# A helical minibinder on the surface of a Streptomyces EndoU protein

The binder covered a surface formed by the target's N-terminal segment, a helix bearing both acidic and hydrophobic side chains, and the neighbouring strands and loops. The target was an EndoU domain-containing protein from Streptomyces, possibly a single domain of it. All structures and binding effects described here came from computation, with none measured in an experiment.

Target sequence: MRTAASHKRPGQPGKSVFPRGWDTDKILDGVVDVATSPNSVRTQQTGRAGALYTKNGDPSRWKIEGVVDGVNIRVIYEPATDRIVTGFPYGP

Starting minibinder, 93 residues: DRLEELKERLDEMISYFKEMFDELEELREKDPEEFKRVLEELKEDLEYKRRAFFEGRISPFFEYSEEERELMRKQLKANFLLEELEEFIKENQ

Predicted complex (target, then binder):
Amino acid sequence: MRTAASHKRPGQPGKSVFPRGWDTDKILDGVVDVATSPNSVRTQQTGRAGALYTKNGDPSRWKIEGVVDGVNIRVIYEPATDRIVTGFPYGP
Amino acid sequence: DRLEELKERLDEMISYFKEMFDELEELREKDPEEFKRVLEELKEDLEYKRRAFFEGRISPFFEYSEEERELMRKQLKANFLLEELEEFIKENQ
């Protein structure tokens, strides 16, 4: 099964990897949990504040950051299309 | 009741998408010609399901009840798996 995290290969520059004990289901569940958690920090990355689309017509993207089982996860989410673009571990 | 029915339908859809990946990989190896026919049928089915089930949008303001968040998690998971199947079809056509 493929997940958002499966689009990020281990060992690529600037990329973190999930713990070895996390299978694809665990990764997807963690990413979705962060995306929906009230404790996550949400920052609009593109578009005017509150806008669903940028001036060029692209869906606005939000960065959502949270923690699941001790892992810091960053999710990129597009509310206009209800789409998780990617999710990966981040930080120290 | 209505939220619970939606959760059950989403759970069924999530299971269906996951099983479809396994079945497609097996079919690709065993019967490549049937695999191609099945991919075309799946492409049409996914377009239908996208229209029927995924027209709603998750608000950028994530202030929901615990039950609503559970529904949102399932909807996001199902939507993601649908997109992964669509990408799988593109990669194999």

In the starting model, the binder's third helix supplied most of the interface. Its L76, F80 and L81 rested on a hydrophobic patch that included the target's A4, L28, V32 and I84. Around them, binder K18, K77 and R73 formed salt bridges with target D25, D29 and D33, respectively. Each design was made from and compared with the current lead, initially this starting sequence.

## The binder's loop and third helix

With F62Y, the binder was predicted to bind much more weakly. F62 sat in a binder loop without a consistent target contact, and the tyrosine variant could not be placed reliably on the target. The contacts did not explain why one added hydroxyl cost so much.

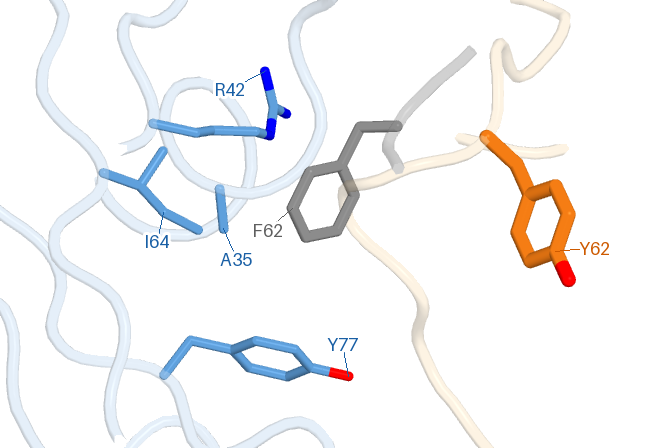
The binder's F62Y swap, with the old side chain in gray, the new one in orange, and target A35, R42, I64 and Y77 in blue. Dashes in these pictures mark polar contacts in a single prediction; the text goes by what most predictions agree on, which may be fewer bonds.

L76I+E84Q was predicted to diminish binding sharply. In helix 3, binder L76 had nestled among target V32, Y77, D82 and I84, while binder E84 hydrogen-bonded to target H7. No dependable complex emerged. Isoleucine branches close to the backbone and may have fitted the helix or the patch poorly, but its effect could not be separated from the loss of charge at position 84.

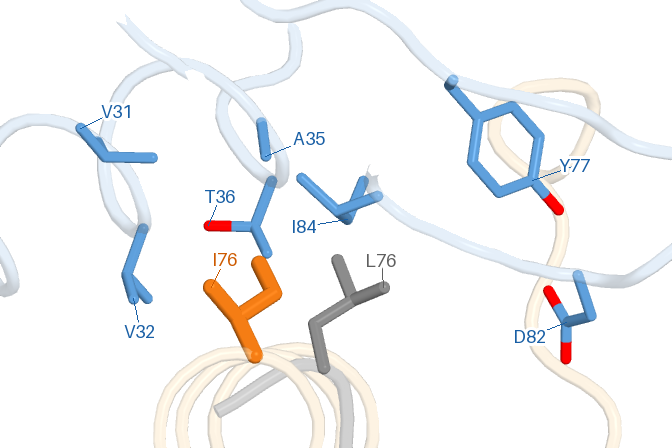
Binder L76I among target V31, V32, Y77, D82 and I84.

Predicted binding also fell steeply with R69L+R73G. Binder R69 had lain against target T36 and P38, and binder R73 against target V32, D33 and T36, with a salt bridge to the aspartate. The variant's position was uncertain. Losing that charge pair and putting a flexible glycine into helix 3 were both plausible causes.

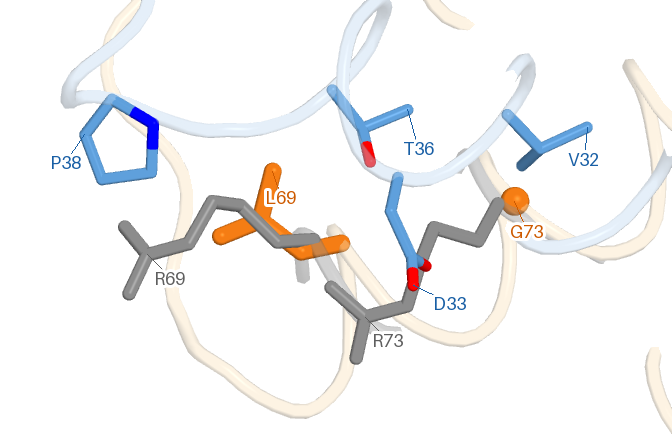
Binder R69L+R73G beside target V32, D33, T36 and P38.

The single swap E84M was predicted to diminish binding. It traded the hydrogen bond to target H7 for a nonpolar contact with target L28. Binder F80 also reached target V31, but binder K18 and R69 lost touch with target M1 and P38, respectively. The added hydrophobic contact apparently did not repay those losses, and the starting sequence remained the current lead.

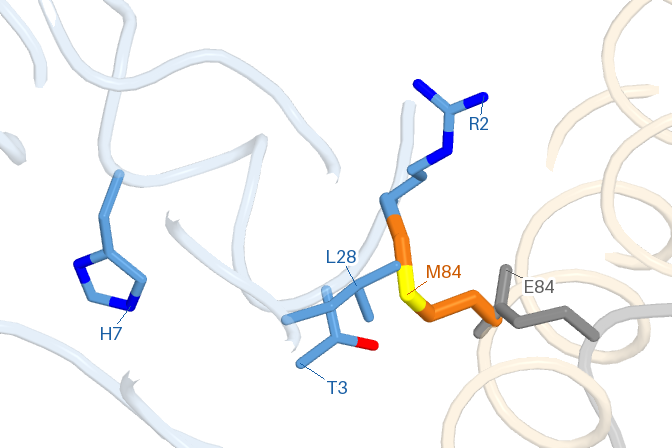
Binder E84M with target R2, T3, H7 and L28.

## The target's N-terminal segment and P79 loop

The P60I+L81Q design was predicted to bind far more weakly. The binder's loop residue P60 had rested against target P79, and its L81 against target M1 and L28. No reliable arrangement was found for the variant. Removing the proline may have loosened the loop, while glutamine put a polar amide where the target offered hydrophobic partners.

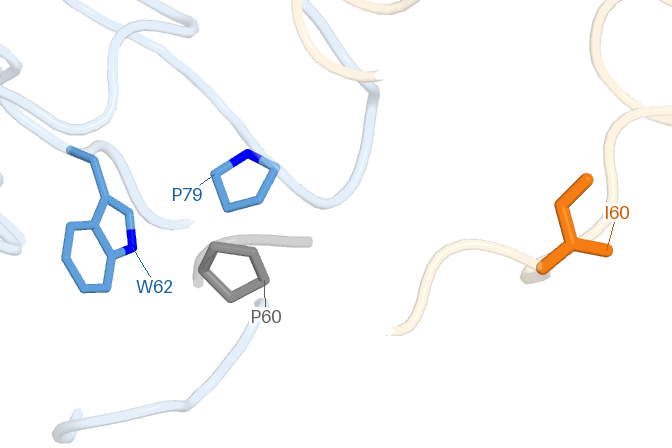
Binder P60I, overlaid on the earlier design's position, near target W62 and P79.

K18D+E84Y brought a large drop in predicted binding. Binder K18, in helix 1, had touched target M1 and paired with target D25, so an aspartate there would be expected to turn attraction into repulsion. The tyrosine also replaced the glutamate that had bonded to target H7. Neither swap was isolated, and the variant's contacts could not be read with confidence.

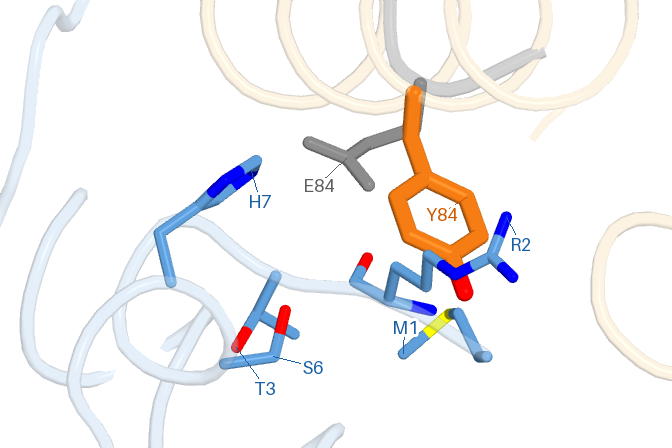
Binder E84Y, superimposed on the earlier design, beside target M1, R2, T3, S6 and H7.

Much weaker binding was predicted for R57Q+F80H. In the binder's loop, R57 had leaned on target A80 and hydrogen-bonded to its backbone, while the binder's F80 covered target A4 and L28. The model did not settle on a trustworthy complex. A smaller, more polar histidine probably suited that hydrophobic spot less well, although the loop swap may have contributed.

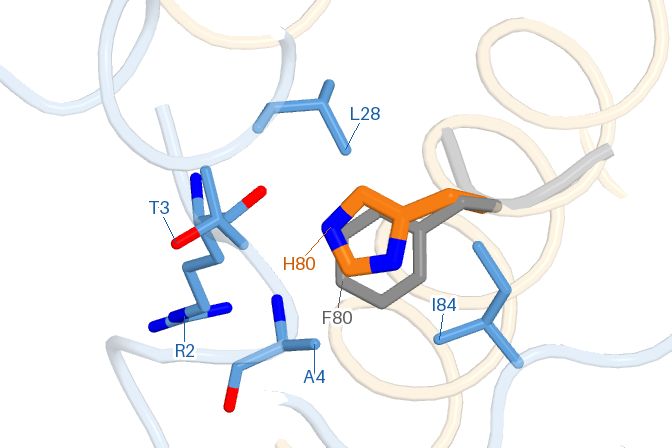
Binder F80H, placed on the earlier design's position, with target A4, L28 and I84.

G56D+R57E was predicted to diminish binding greatly. Binder G56 had made no regular target contact, whereas R57 had held the backbone of target A80. The variant had no well-defined placement. Two new acidic side chains may have been repelled by target D82, or the loop may have needed the backbone freedom of glycine.

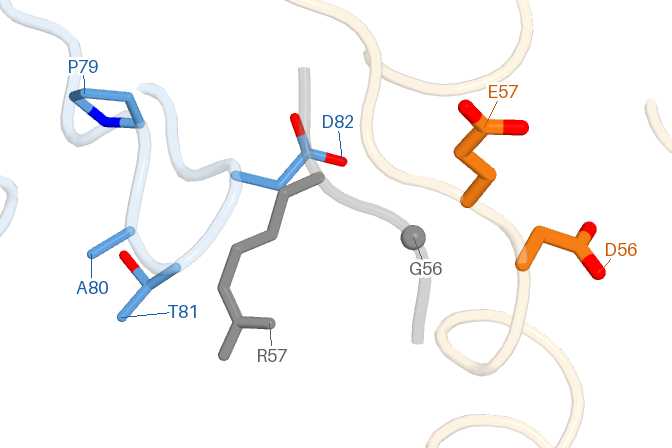
Binder G56D+R57E, overlaid on the earlier design, next to target P79, A80, T81 and D82.

The R57P+E84M design was predicted to bind more tightly and became the current lead. Binder P57 gave up the arginine's hold on target A80, M84 met target A4 instead of H7, and the binder shifted on the surface. Its K18 gained target T24 and its F80 gained target V31, while some packing against target M1, P38 and D33 disappeared. E84M alone had weakened predicted binding, so the proline made the difference in this pairing, perhaps by reshaping the loop so that the methionine could sit better. R57P was not tested alone, and both swaps were carried forward.

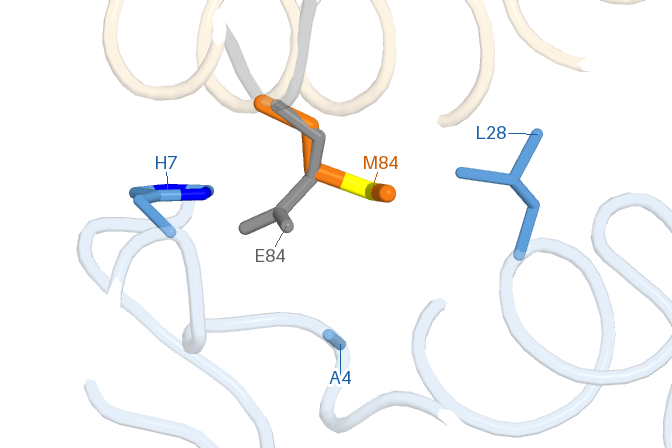
Binder E84M with target A4, H7 and L28, the old binder superimposed on the new position.

## Side chains facing the target's helices

Against the new lead, M84F+F88M was predicted to bind much more weakly. Binder F84 touched target K8 and L28 in place of the methionine's contact with A4, and binder position 88 had no steady partner either way. Binder Q75 gained a hydrogen bond to target D82, while binder K18 lost target T24. The rigid ring may have fitted beside A4 less well than flexible methionine, though F88M could also have disturbed the binder itself.

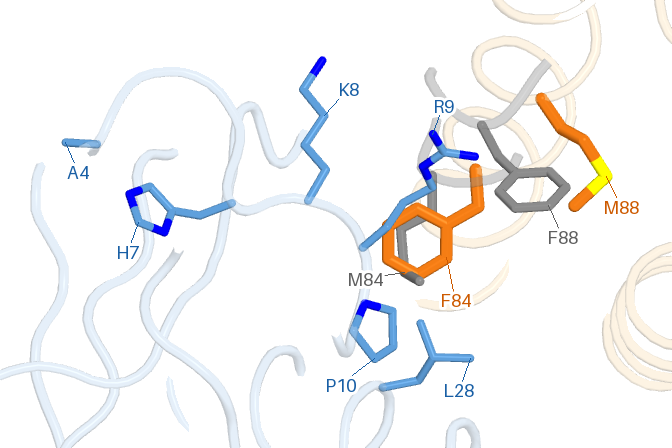
Binder M84F+F88M near target A4, H7, K8, R9 and L28.

For R28Y+L81I, the prediction was a large loss of binding. The tyrosine removed a close approach of like charges between binder R28 and target R9, and binder I81 kept the leucine's contact with target L28. Elsewhere, binder F21 reached target A5 and the backbone of binder I58 bonded to target D82. However, target R83 lost its packing with binder E83 and came close to the positive binder R50, which may have outweighed the gains.

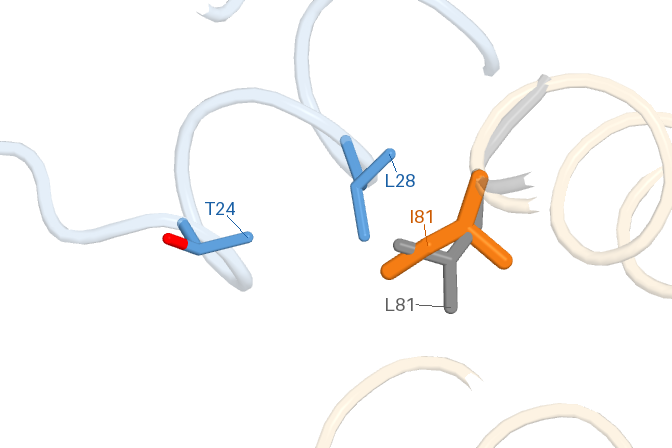
Binder L81I beside target T24 and L28.

K18E+L81M was predicted to diminish binding severely. Binder K18 had lain against target T24 and D25, forming a salt bridge with the latter, and binder L81 had touched target L28. The variant could not be positioned with confidence. As with K18D, an acid facing D25 was a likely problem, though both charge reversals came with a second swap.

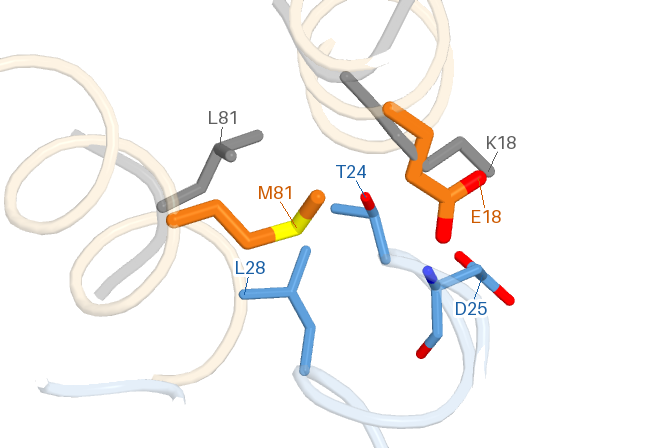
Binder K18E+L81M, laid over the earlier design's position, with target T24, D25 and L28.

A design carrying R28W+R73E was predicted to bind more weakly. Binder W28 removed the like-charge approach to target R9 without finding a partner, and binder position 73 moved its contact from target V32 to T36. A glutamate near target D33 may have been unfavorable. Neither design that replaced binder R28 was kept.

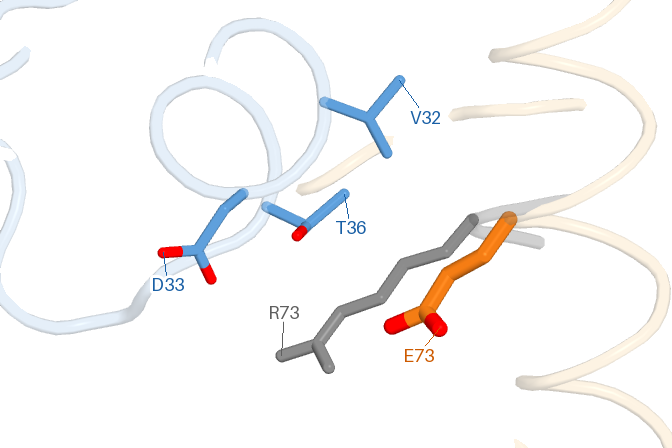
Binder R73E alongside target V32, D33 and T36.

## The binder's loop near target R42

On the R57P+E84M background, F62Y was predicted to boost binding, and this design became the current lead. Binder F62 had by now been touching target P38, yet Y62 held no consistent target contact. The gains lay elsewhere: binder I58 met target D82, binder P60 made a backbone hydrogen bond to target R42, and binder K77 reached target V32. The more polar ring may have helped indirectly, by letting the loop settle differently. The same swap had sharply weakened predicted binding in the starting sequence, so its value depended on the swaps already present.

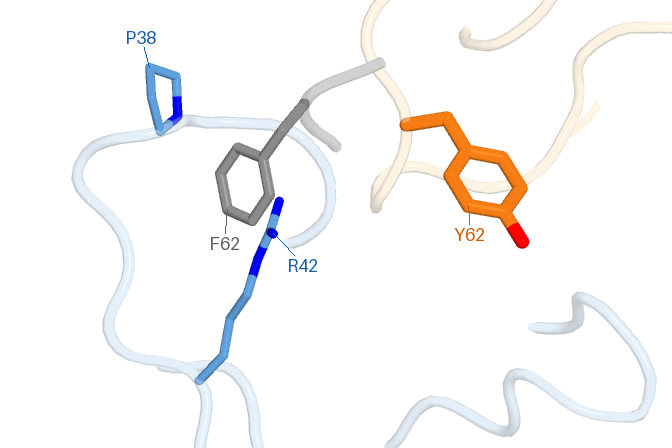
Binder F62Y with target P38 and R42.

## Helices 1 and 3 around target A5

F21L+E29K was predicted to bind far more weakly than the current lead. In helix 1, binder F21 had spanned target A5 and T24, but the smaller leucine held neither, and binder position 29 had no lasting contact before or after. The binder shifted, and its E25 lost salt bridges to target K8 and R9, while new contacts formed with target W62, Y77 and D82. This suggested that the aromatic ring helped anchor helix 1, although the charge reversal could also have pushed that helix away from the basic patch.

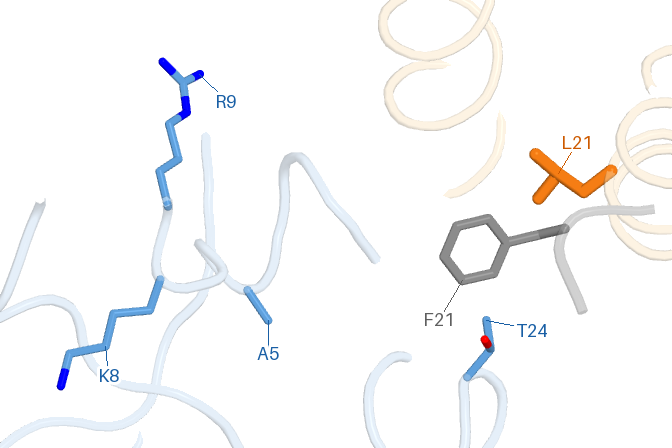
Binder F21L near target A5, K8, R9 and T24.

L81M+M84K lowered predicted binding substantially. Binder M81 still touched target L28, but K84 lost the hold that M84 now had on target A4, A5 and L28. The binder moved, gaining contacts with target T36 and D82 as helix 1 lost contacts with target K8, T24 and D25. A charged lysine on a nonpolar patch seemed the likelier cause, but it was not tested separately.

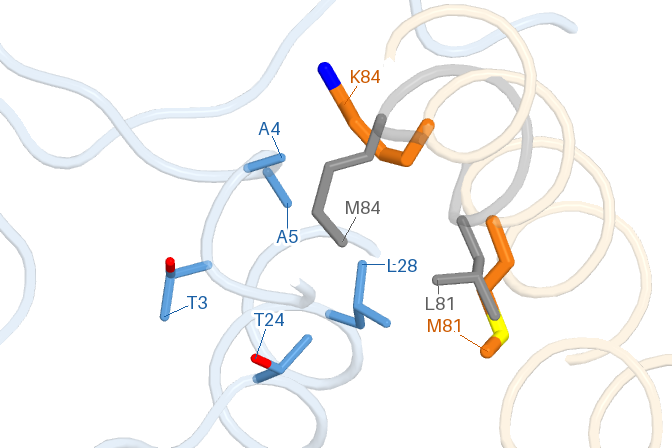
Binder L81M+M84K with target A4, A5, T24 and L28.

On its own, F21E was predicted to diminish binding drastically. It removed the binder ring that had covered target A5 and T24, and no credible placement remained. Although target K8 and R9 were close by, a negative charge apparently could not substitute for a broad hydrophobic face.

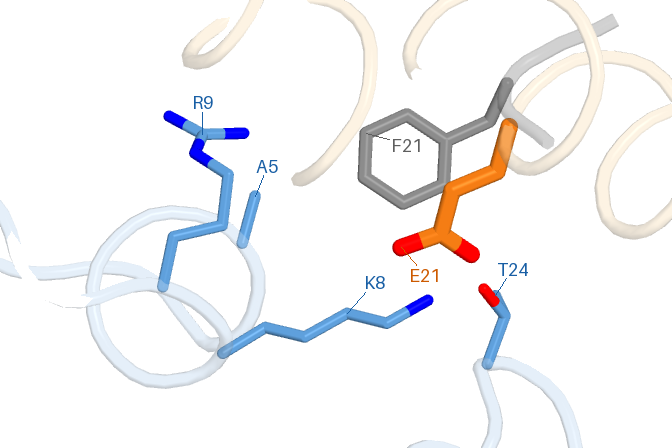
Binder F21E, superimposed on the earlier design, among target A5, K8, R9 and T24.

The E91A design was predicted to bind much more weakly. Binder E91, near the end of helix 3, had only grazed target S6, and alanine made no regular contact. Farther away, binder P60 lost its backbone hydrogen bond to target R42, and binder R73 gained target T36. These small changes did not readily explain so large a loss, though weaker long-range attraction to the target's basic residues was one possibility.

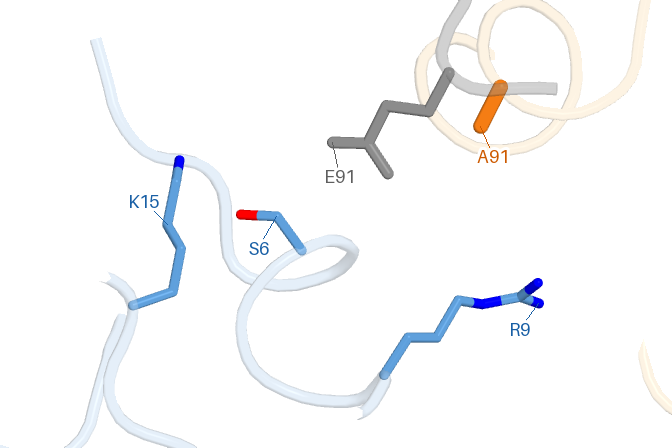
Binder E91A near target S6, R9 and K15.

## The whole interface

The best design overall carried R57P+F62Y+E84M. It was predicted to bind much more tightly than the starting sequence, and its interface was modelled with confidence.

Final sequence: DRLEELKERLDEMISYFKEMFDELEELREKDPEEFKRVLEELKEDLEYKRRAFFEGPISPFYEYSEEERELMRKQLKANFLLEMLEEFIKENQ

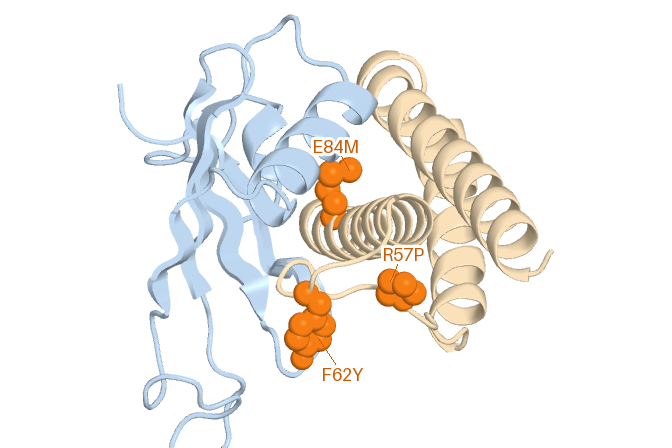
The final complex, with the target in pale blue, the binder in pale orange, and the side chains changed by R57P+F62Y+E84M as orange spheres.

The predictions favored a hydrophobic centre on binder helix 3, with L76 against target I84, F80 spread over target A4, L28, V31, I84 and T86, and L81 against target L28. Flexible methionine suited binder position 84 when proline occupied position 57. Binder helix 1 added an aromatic F21 over target A5 and T24. In the binder's loop, F61 lay against target R42, W62, I64 and Y77, although it was never varied, while P57 and Y62 appeared to act through loop shape.

Around that centre, the models favored complementary charges. The binder's basic K18, K77 and R73 faced the target's acidic D25, D29 and D33, its acidic D22 and E25 faced the target's K8 and R9 patch, and its E83 paired with target R83. Several of these pairs were seen in the model without being tested individually. The predictions also favored keeping binder E91, and avoiding acids at binder positions 18, 21 and 73 and polar or charged replacements for F80, L81 and M84, with the caution that most of those swaps were tried in pairs.